A minibinder for a MaoC-like domain, step by step

Our target is a MaoC-like domain-containing protein from Actinomycetes. The site takes in the edge of a β-strand and the helices and loops beside it.

Here is the target: MTDLPPLTETTTLRRLVEYAGASGDFYDMHYDLDFARSLGHPELAVHGLLKAAYLGRLVTGWLEGRGRLAMLEVSYRGMDFRDRAHTCRGRVVSASGDRAELELWGEDDTGRRTTLGRAEVIYDEETPR

And here is the starting minibinder, 71 residues long: MPWRREPVPGATVEVRPDPDDPVRDPRDLVASVVRVRFDYDGRNIATPEDEADLARNVAAAIRRLVGDARF

All structures and outcomes here are computed predictions, untested by experiment. Each step mutates the parent, meaning the best binder so far, and is judged against it.

We begin with Phe38→Ser, for which the prediction is impaired binding. In the binder's third strand, phenylalanine rests against target Leu69, Ala70 and Met71. Serine keeps the backbone pairing with Ala70 and adds hydrogen bonds, but loses the other two neighbours. Those bonds apparently cannot replace a large nonpolar surface.

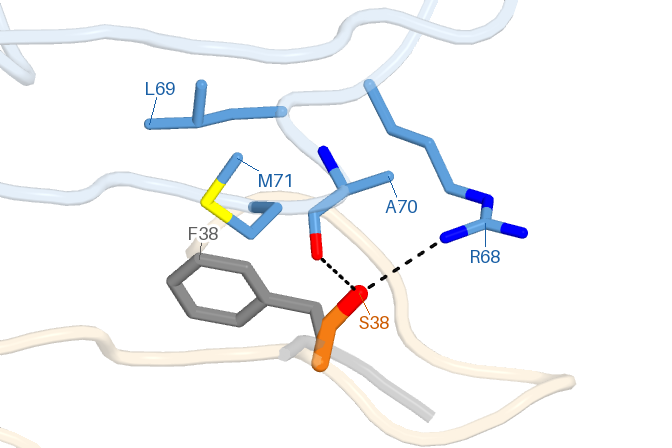
Phe38→Ser, with the old side chain gray, the new one orange, and target Arg68, Leu69, Ala70 and Met71 blue. Dashes in these pictures mark polar contacts in a single prediction; the discussion ignores those that don't recur across predictions.

The double mutant Asp18→Ile, Arg63→Leu is expected to bind less avidly than the parent. The binder loop at 18 gives up a salt bridge to target Arg77, while helix position 63, already against target Asp25, now also reaches Gly24 and Leu49. The lost charge pair is a plausible cause, though this step cannot separate the mutations.

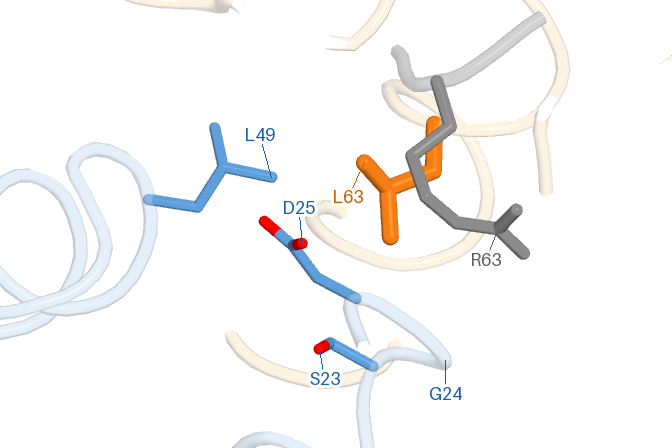
Arg63→Leu beside target Ser23, Gly24, Asp25 and Leu49.

Next the binder is modified through Arg37→Glu and Tyr40→Phe, and its predicted affinity falls. Strand position 37 lies against target Met71 with either charge. At loop position 40, removing the hydroxyl removes a hydrogen bond to the backbone of target Leu69, and the ring only grazes Arg68. Either mutation could be responsible.

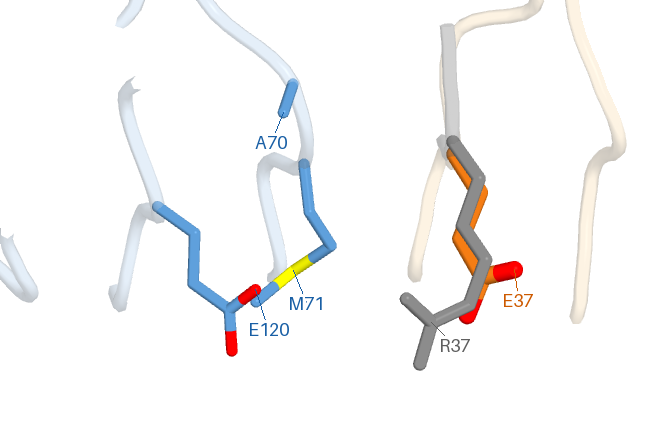
Arg37→Glu with target Ala70, Met71 and Glu120.

Should Asp20→Thr be adopted, the target is predicted to be held more weakly. This loop aspartate merely brushes target Arg77, and threonine finds no lasting partner. The contacts explain little, although a negative charge near arginine may help at a distance.

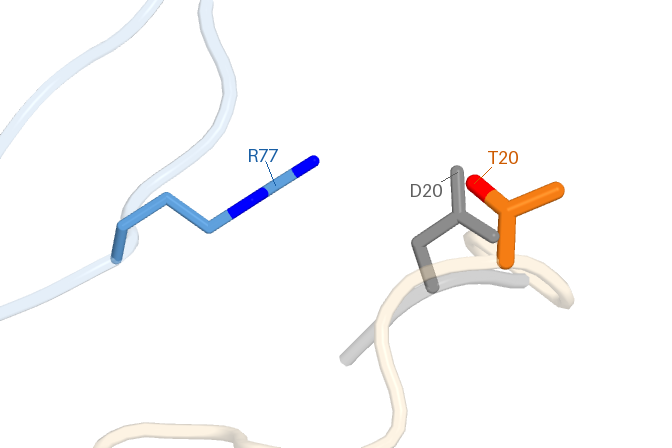
Asp20→Thr and target Arg77.

The modelled grip of the Arg27→Ser variant neither tightens nor loosens. This loop position loses its contact with target Leu39, which therefore seems dispensable. We keep the parent, as we do after any tie.

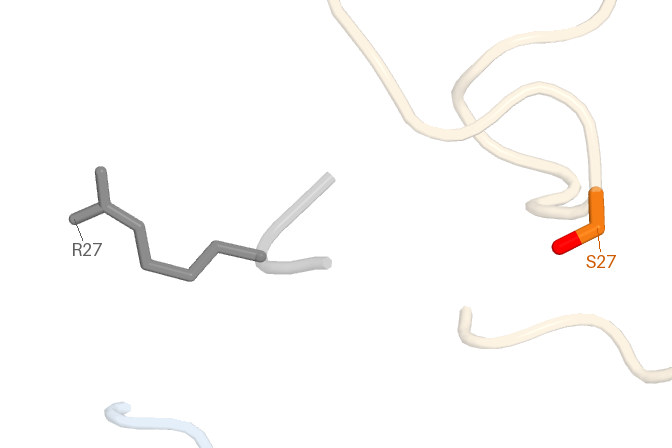
Arg27→Ser, with the old binder overlaid on the new pose and no target residue near enough to draw.

With Arg56→Ala, the computed complex stays about as stable as before. Shortening this helix side chain removes most of its contact with target Ala22. Meanwhile binder Ile45 engages target Gly56, Arg57 and Thr60, which may compensate.

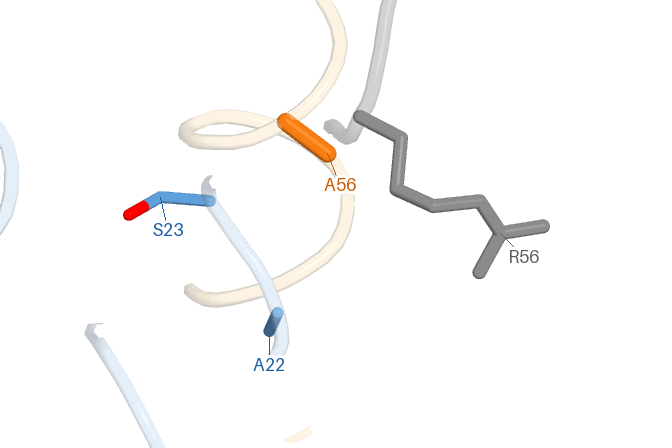
Arg56→Ala beside target Ala22 and Ser23.

For Asp21→Ser with Asn44→Gln, the prediction is improved binding. Neither original loop residue holds a steady contact. Now the serine brushes target Arg77, and the glutamine, one methylene longer than asparagine, settles against target Arg68. Elsewhere, binder Leu29 takes over target Leu49 from binder Phe71, which meets target Met79. The extra reach may be what helps, but the mutations come together, and both enter the new parent.

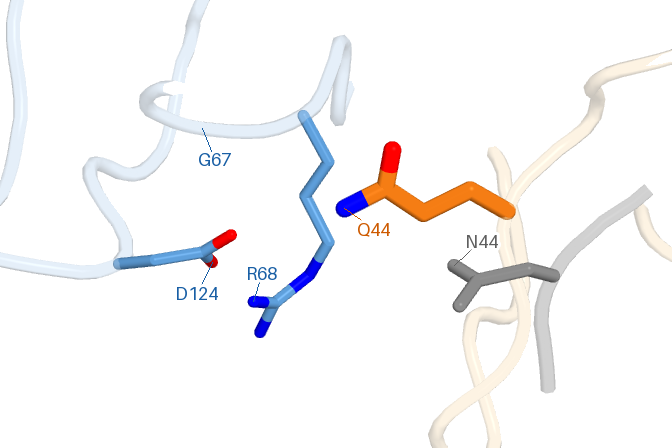
Asn44→Gln near target Gly67, Arg68 and Asp124, with the old binder overlaid on the new pose.

The Tyr40→Pro mutant is expected to bind more avidly than that parent. Both residues lean on target Arg68, and in this parent the tyrosine already lacks its hydrogen bond to target Leu69. With proline, the backbone of binder Phe38 gains a hydrogen bond to Arg68, while binder Phe71 leaves target Met79. Proline restricts the backbone, so it may hold the loop after the strand in a useful shape. We carry it forward.

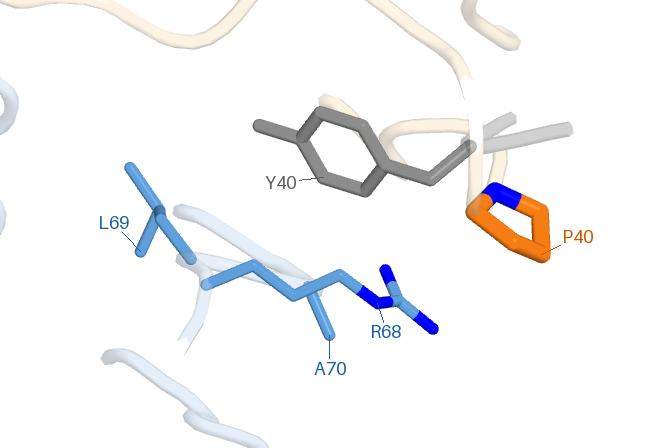
Tyr40→Pro with target Arg68, Leu69 and Ala70.

When the binder is modified through Arg63→Lys, its predicted affinity holds steady. Arginine donates a hydrogen bond to the backbone of target Ser23, whereas lysine makes no stable contact. Other contacts shift too, so that bond is either minor or offset elsewhere. Arginine stays.

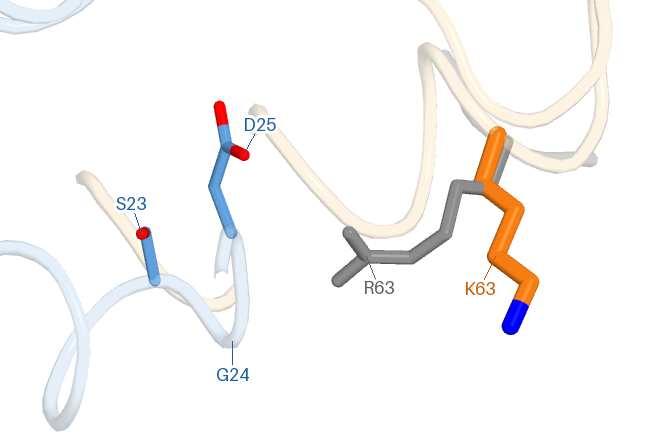
Arg63→Lys beside target Ser23, Gly24 and Asp25.

Should we adopt Asp18→Gln, the expected hold on the target is weaker. Glutamine trades the salt bridge with target Arg77 for a hydrogen bond to the backbone of target Tyr76. Here the mutation stands alone and agrees with the earlier isoleucine variant: this position seems to need a negative charge, beyond simple polarity.

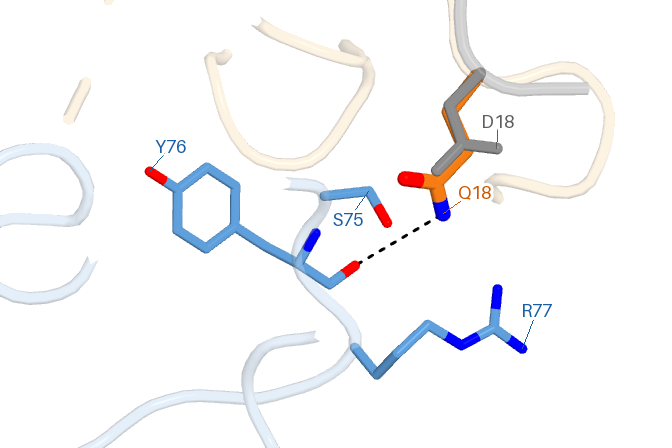
Asp18→Gln with target Ser75, Tyr76 and Arg77.

The predicted grip of the Ile45→Val, Phe71→Ile variant is about unchanged. Valine preserves the loop's contacts with target Gly56 and Thr60. At the binder's C-terminus, isoleucine still lies against target Asp25 and Leu49 and pairs with the Gly48 backbone, though a hydrogen bond to Asp25 goes. These nonpolar swaps seem tolerated, but we keep neither.

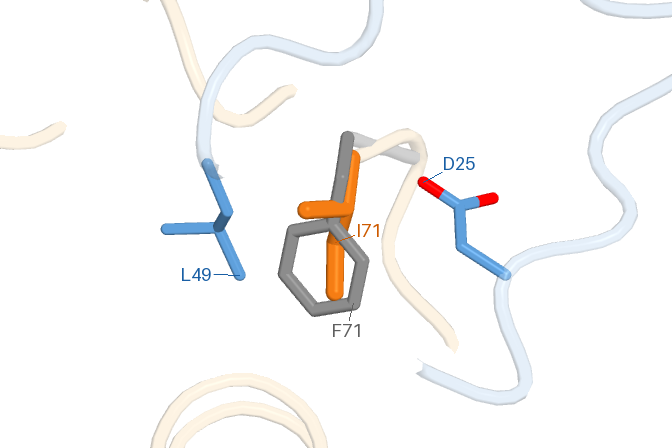
Phe71→Ile beside target Asp25 and Leu49.

Owing to Gln44→Ile, the modelled complex weakens. In the current parent, glutamine lies along target Arg68 and Leu69 and hydrogen-bonds to the Leu69 backbone. Isoleucine, branched and without an amide, keeps none of this, and the bond from binder Phe38 to target Arg68 also disappears. That supports a role for glutamine in the earlier paired gain.

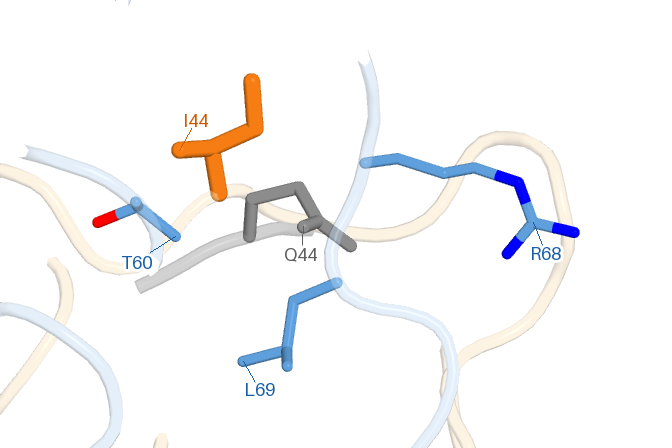
Gln44→Ile with target Thr60, Arg68 and Leu69.

For Val36→Ile, the prediction is essentially unaltered binding. This strand residue pairs with target Leu72 through its backbone, which either side chain allows, so the extra carbon appears to add nothing.

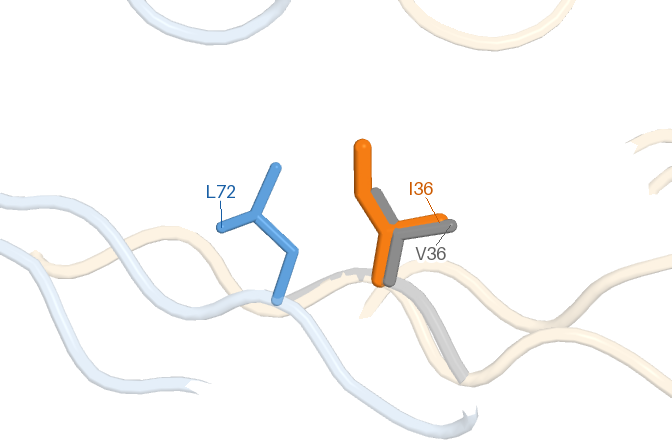
Val36→Ile and target Leu72.

The mutant carrying Ser32→Leu and Ala52→Leu is expected to bind more avidly than the parent. Strand position 32 only skims target Val74 and Ser75, before and after. On the binder's helix, however, an alanine that hardly reaches target Ala22 becomes a leucine nestled among Arg15, Glu18, Tyr19 and Ala22 of a target helix. Nearby, the backbone of binder Pro48 gains a hydrogen bond to target Arg15, and binder Glu51 meets target Tyr54. Filling the space between the helices is the likelier explanation, though neither leucine is tested alone. Both join the parent.

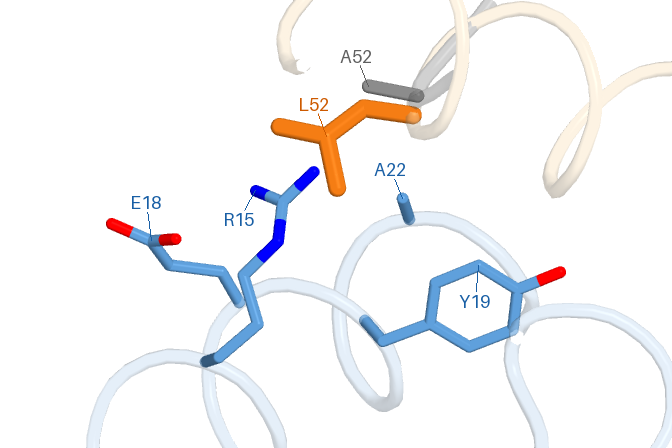
Ala52→Leu with target Arg15, Glu18, Tyr19 and Ala22.

Now the binder changes through Val33→Ile, and its computed affinity holds steady. Both branched side chains suit a strand and rest on target Glu73, so they seem interchangeable, even though binder Ile45 slips off target Ala53.

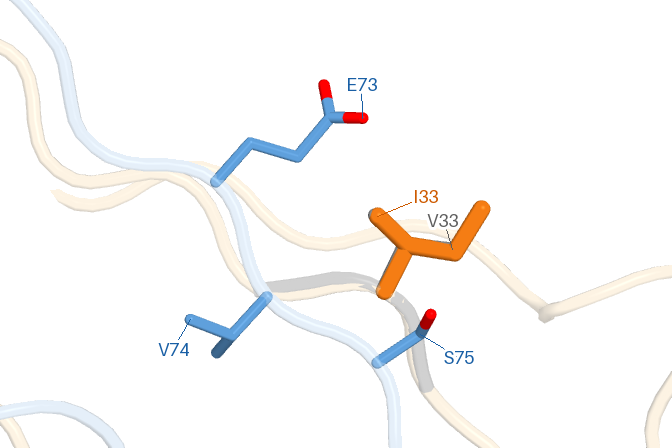
Val33→Ile beside target Glu73, Val74 and Ser75.

Should Arg56→Met be adopted, the target is predicted to be held about equally tightly. Either residue only grazes target Ala22 and Ser23. Together with the alanine result, this suggests that neither charge nor length matters much here.

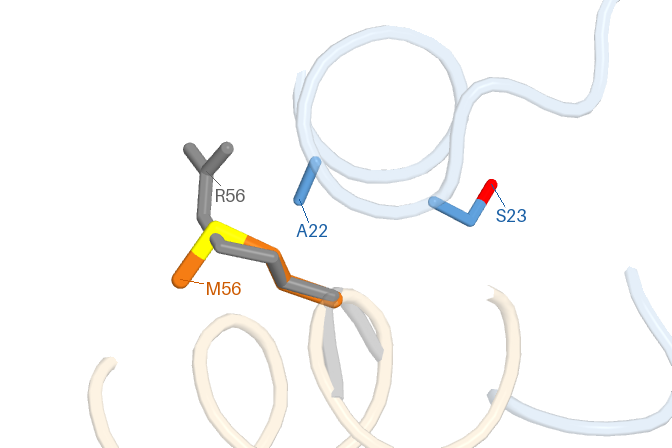
Arg56→Met with target Ala22 and Ser23.

The modelled grip of the Thr47→Ser variant neither tightens nor loosens. This loop residue sits at the fringe of target Arg57 with or without its methyl group, so there is presumably little to lose.

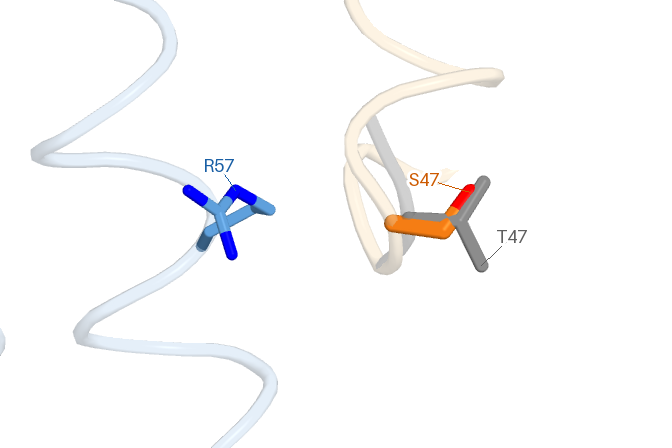
Thr47→Ser and target Arg57.

Owing to Glu51→Tyr and Arg63→Tyr together, the predicted complex weakens. The helix glutamate forms salt bridges with target Arg15 and Arg57 while lying against Leu50, Ala53 and Tyr54. Tyrosine touches target Tyr19, Leu49 and Ala53, but cannot supply the charge. At 63, tyrosine loses the hydrogen bonds to the target backbone at Ser23 and Gly24. Since lysine lost contact there without penalty, suspicion falls mainly on position 51.

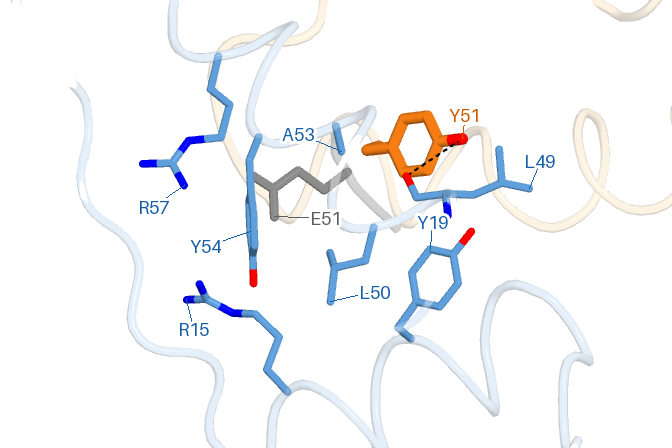
Glu51→Tyr among target Arg15, Tyr19, Leu49, Leu50, Ala53, Tyr54 and Arg57.

For Asp39→Tyr with Ile45→Gln, the prediction is impaired binding. Loop position 39 hardly reaches target Arg68 either way. Glutamine at 45 keeps its backbone bond to target Thr60 but leaves Ala53 and Gly56 for Leu69, and binder Gln44 loses its hold on target Arg68 and Leu69. A polar residue at 45 may unsettle this loop, though the charge lost at 39 could also matter.

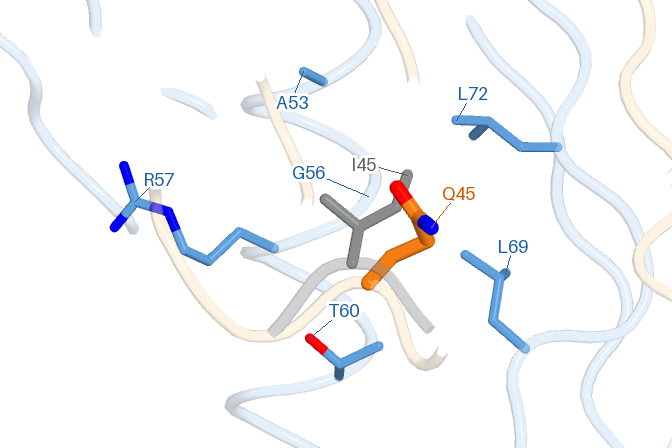
Ile45→Gln among target Ala53, Gly56, Arg57, Thr60, Leu69 and Leu72.

The best design of the series thus carries Asp21→Ser, Ser32→Leu, Tyr40→Pro, Asn44→Gln and Ala52→Leu. It ranks far above the start, and its interface is predicted with confidence.

Its sequence is: MPWRREPVPGATVEVRPDPDSPVRDPRDLVALVVRVRFDPDGRQIATPEDELDLARNVAAAIRRLVGDARF

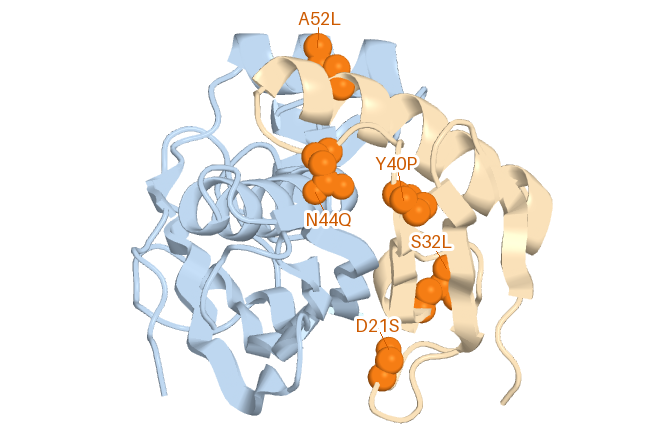
The whole final complex, with the target pale blue, the binder pale orange, and side chains that differ from the start as orange spheres.

So what does this target want? The predictions favor a binder strand whose backbone at 34, 36 and 38 pairs with target Val74, Leu72 and Ala70, with a large nonpolar side chain at 38. In the following binder loop they favor proline at 40, glutamine at 44 to reach the target backbone, and probably a branched nonpolar residue at 45. They favor acids facing the target's arginines, most clearly binder Asp18 opposite Arg77, and probably binder Glu51 between Arg15 and Arg57. Leucine at binder position 52 appears to suit the target helix around Tyr19, while binder Leu29, Val58, Ile62 and Phe71 give target Leu49 a nonpolar cover.

Binder positions 27, 33, 36, 47 and 56 tolerate the substitutions tried, with no predicted gain. What the predictions disfavor is removing those salt bridges, shrinking 38 to a small polar residue, or breaking the contacts of 44. A new hydrogen bond, as positions 18 and 38 suggest, need not repay the charge pair or packing it replaces.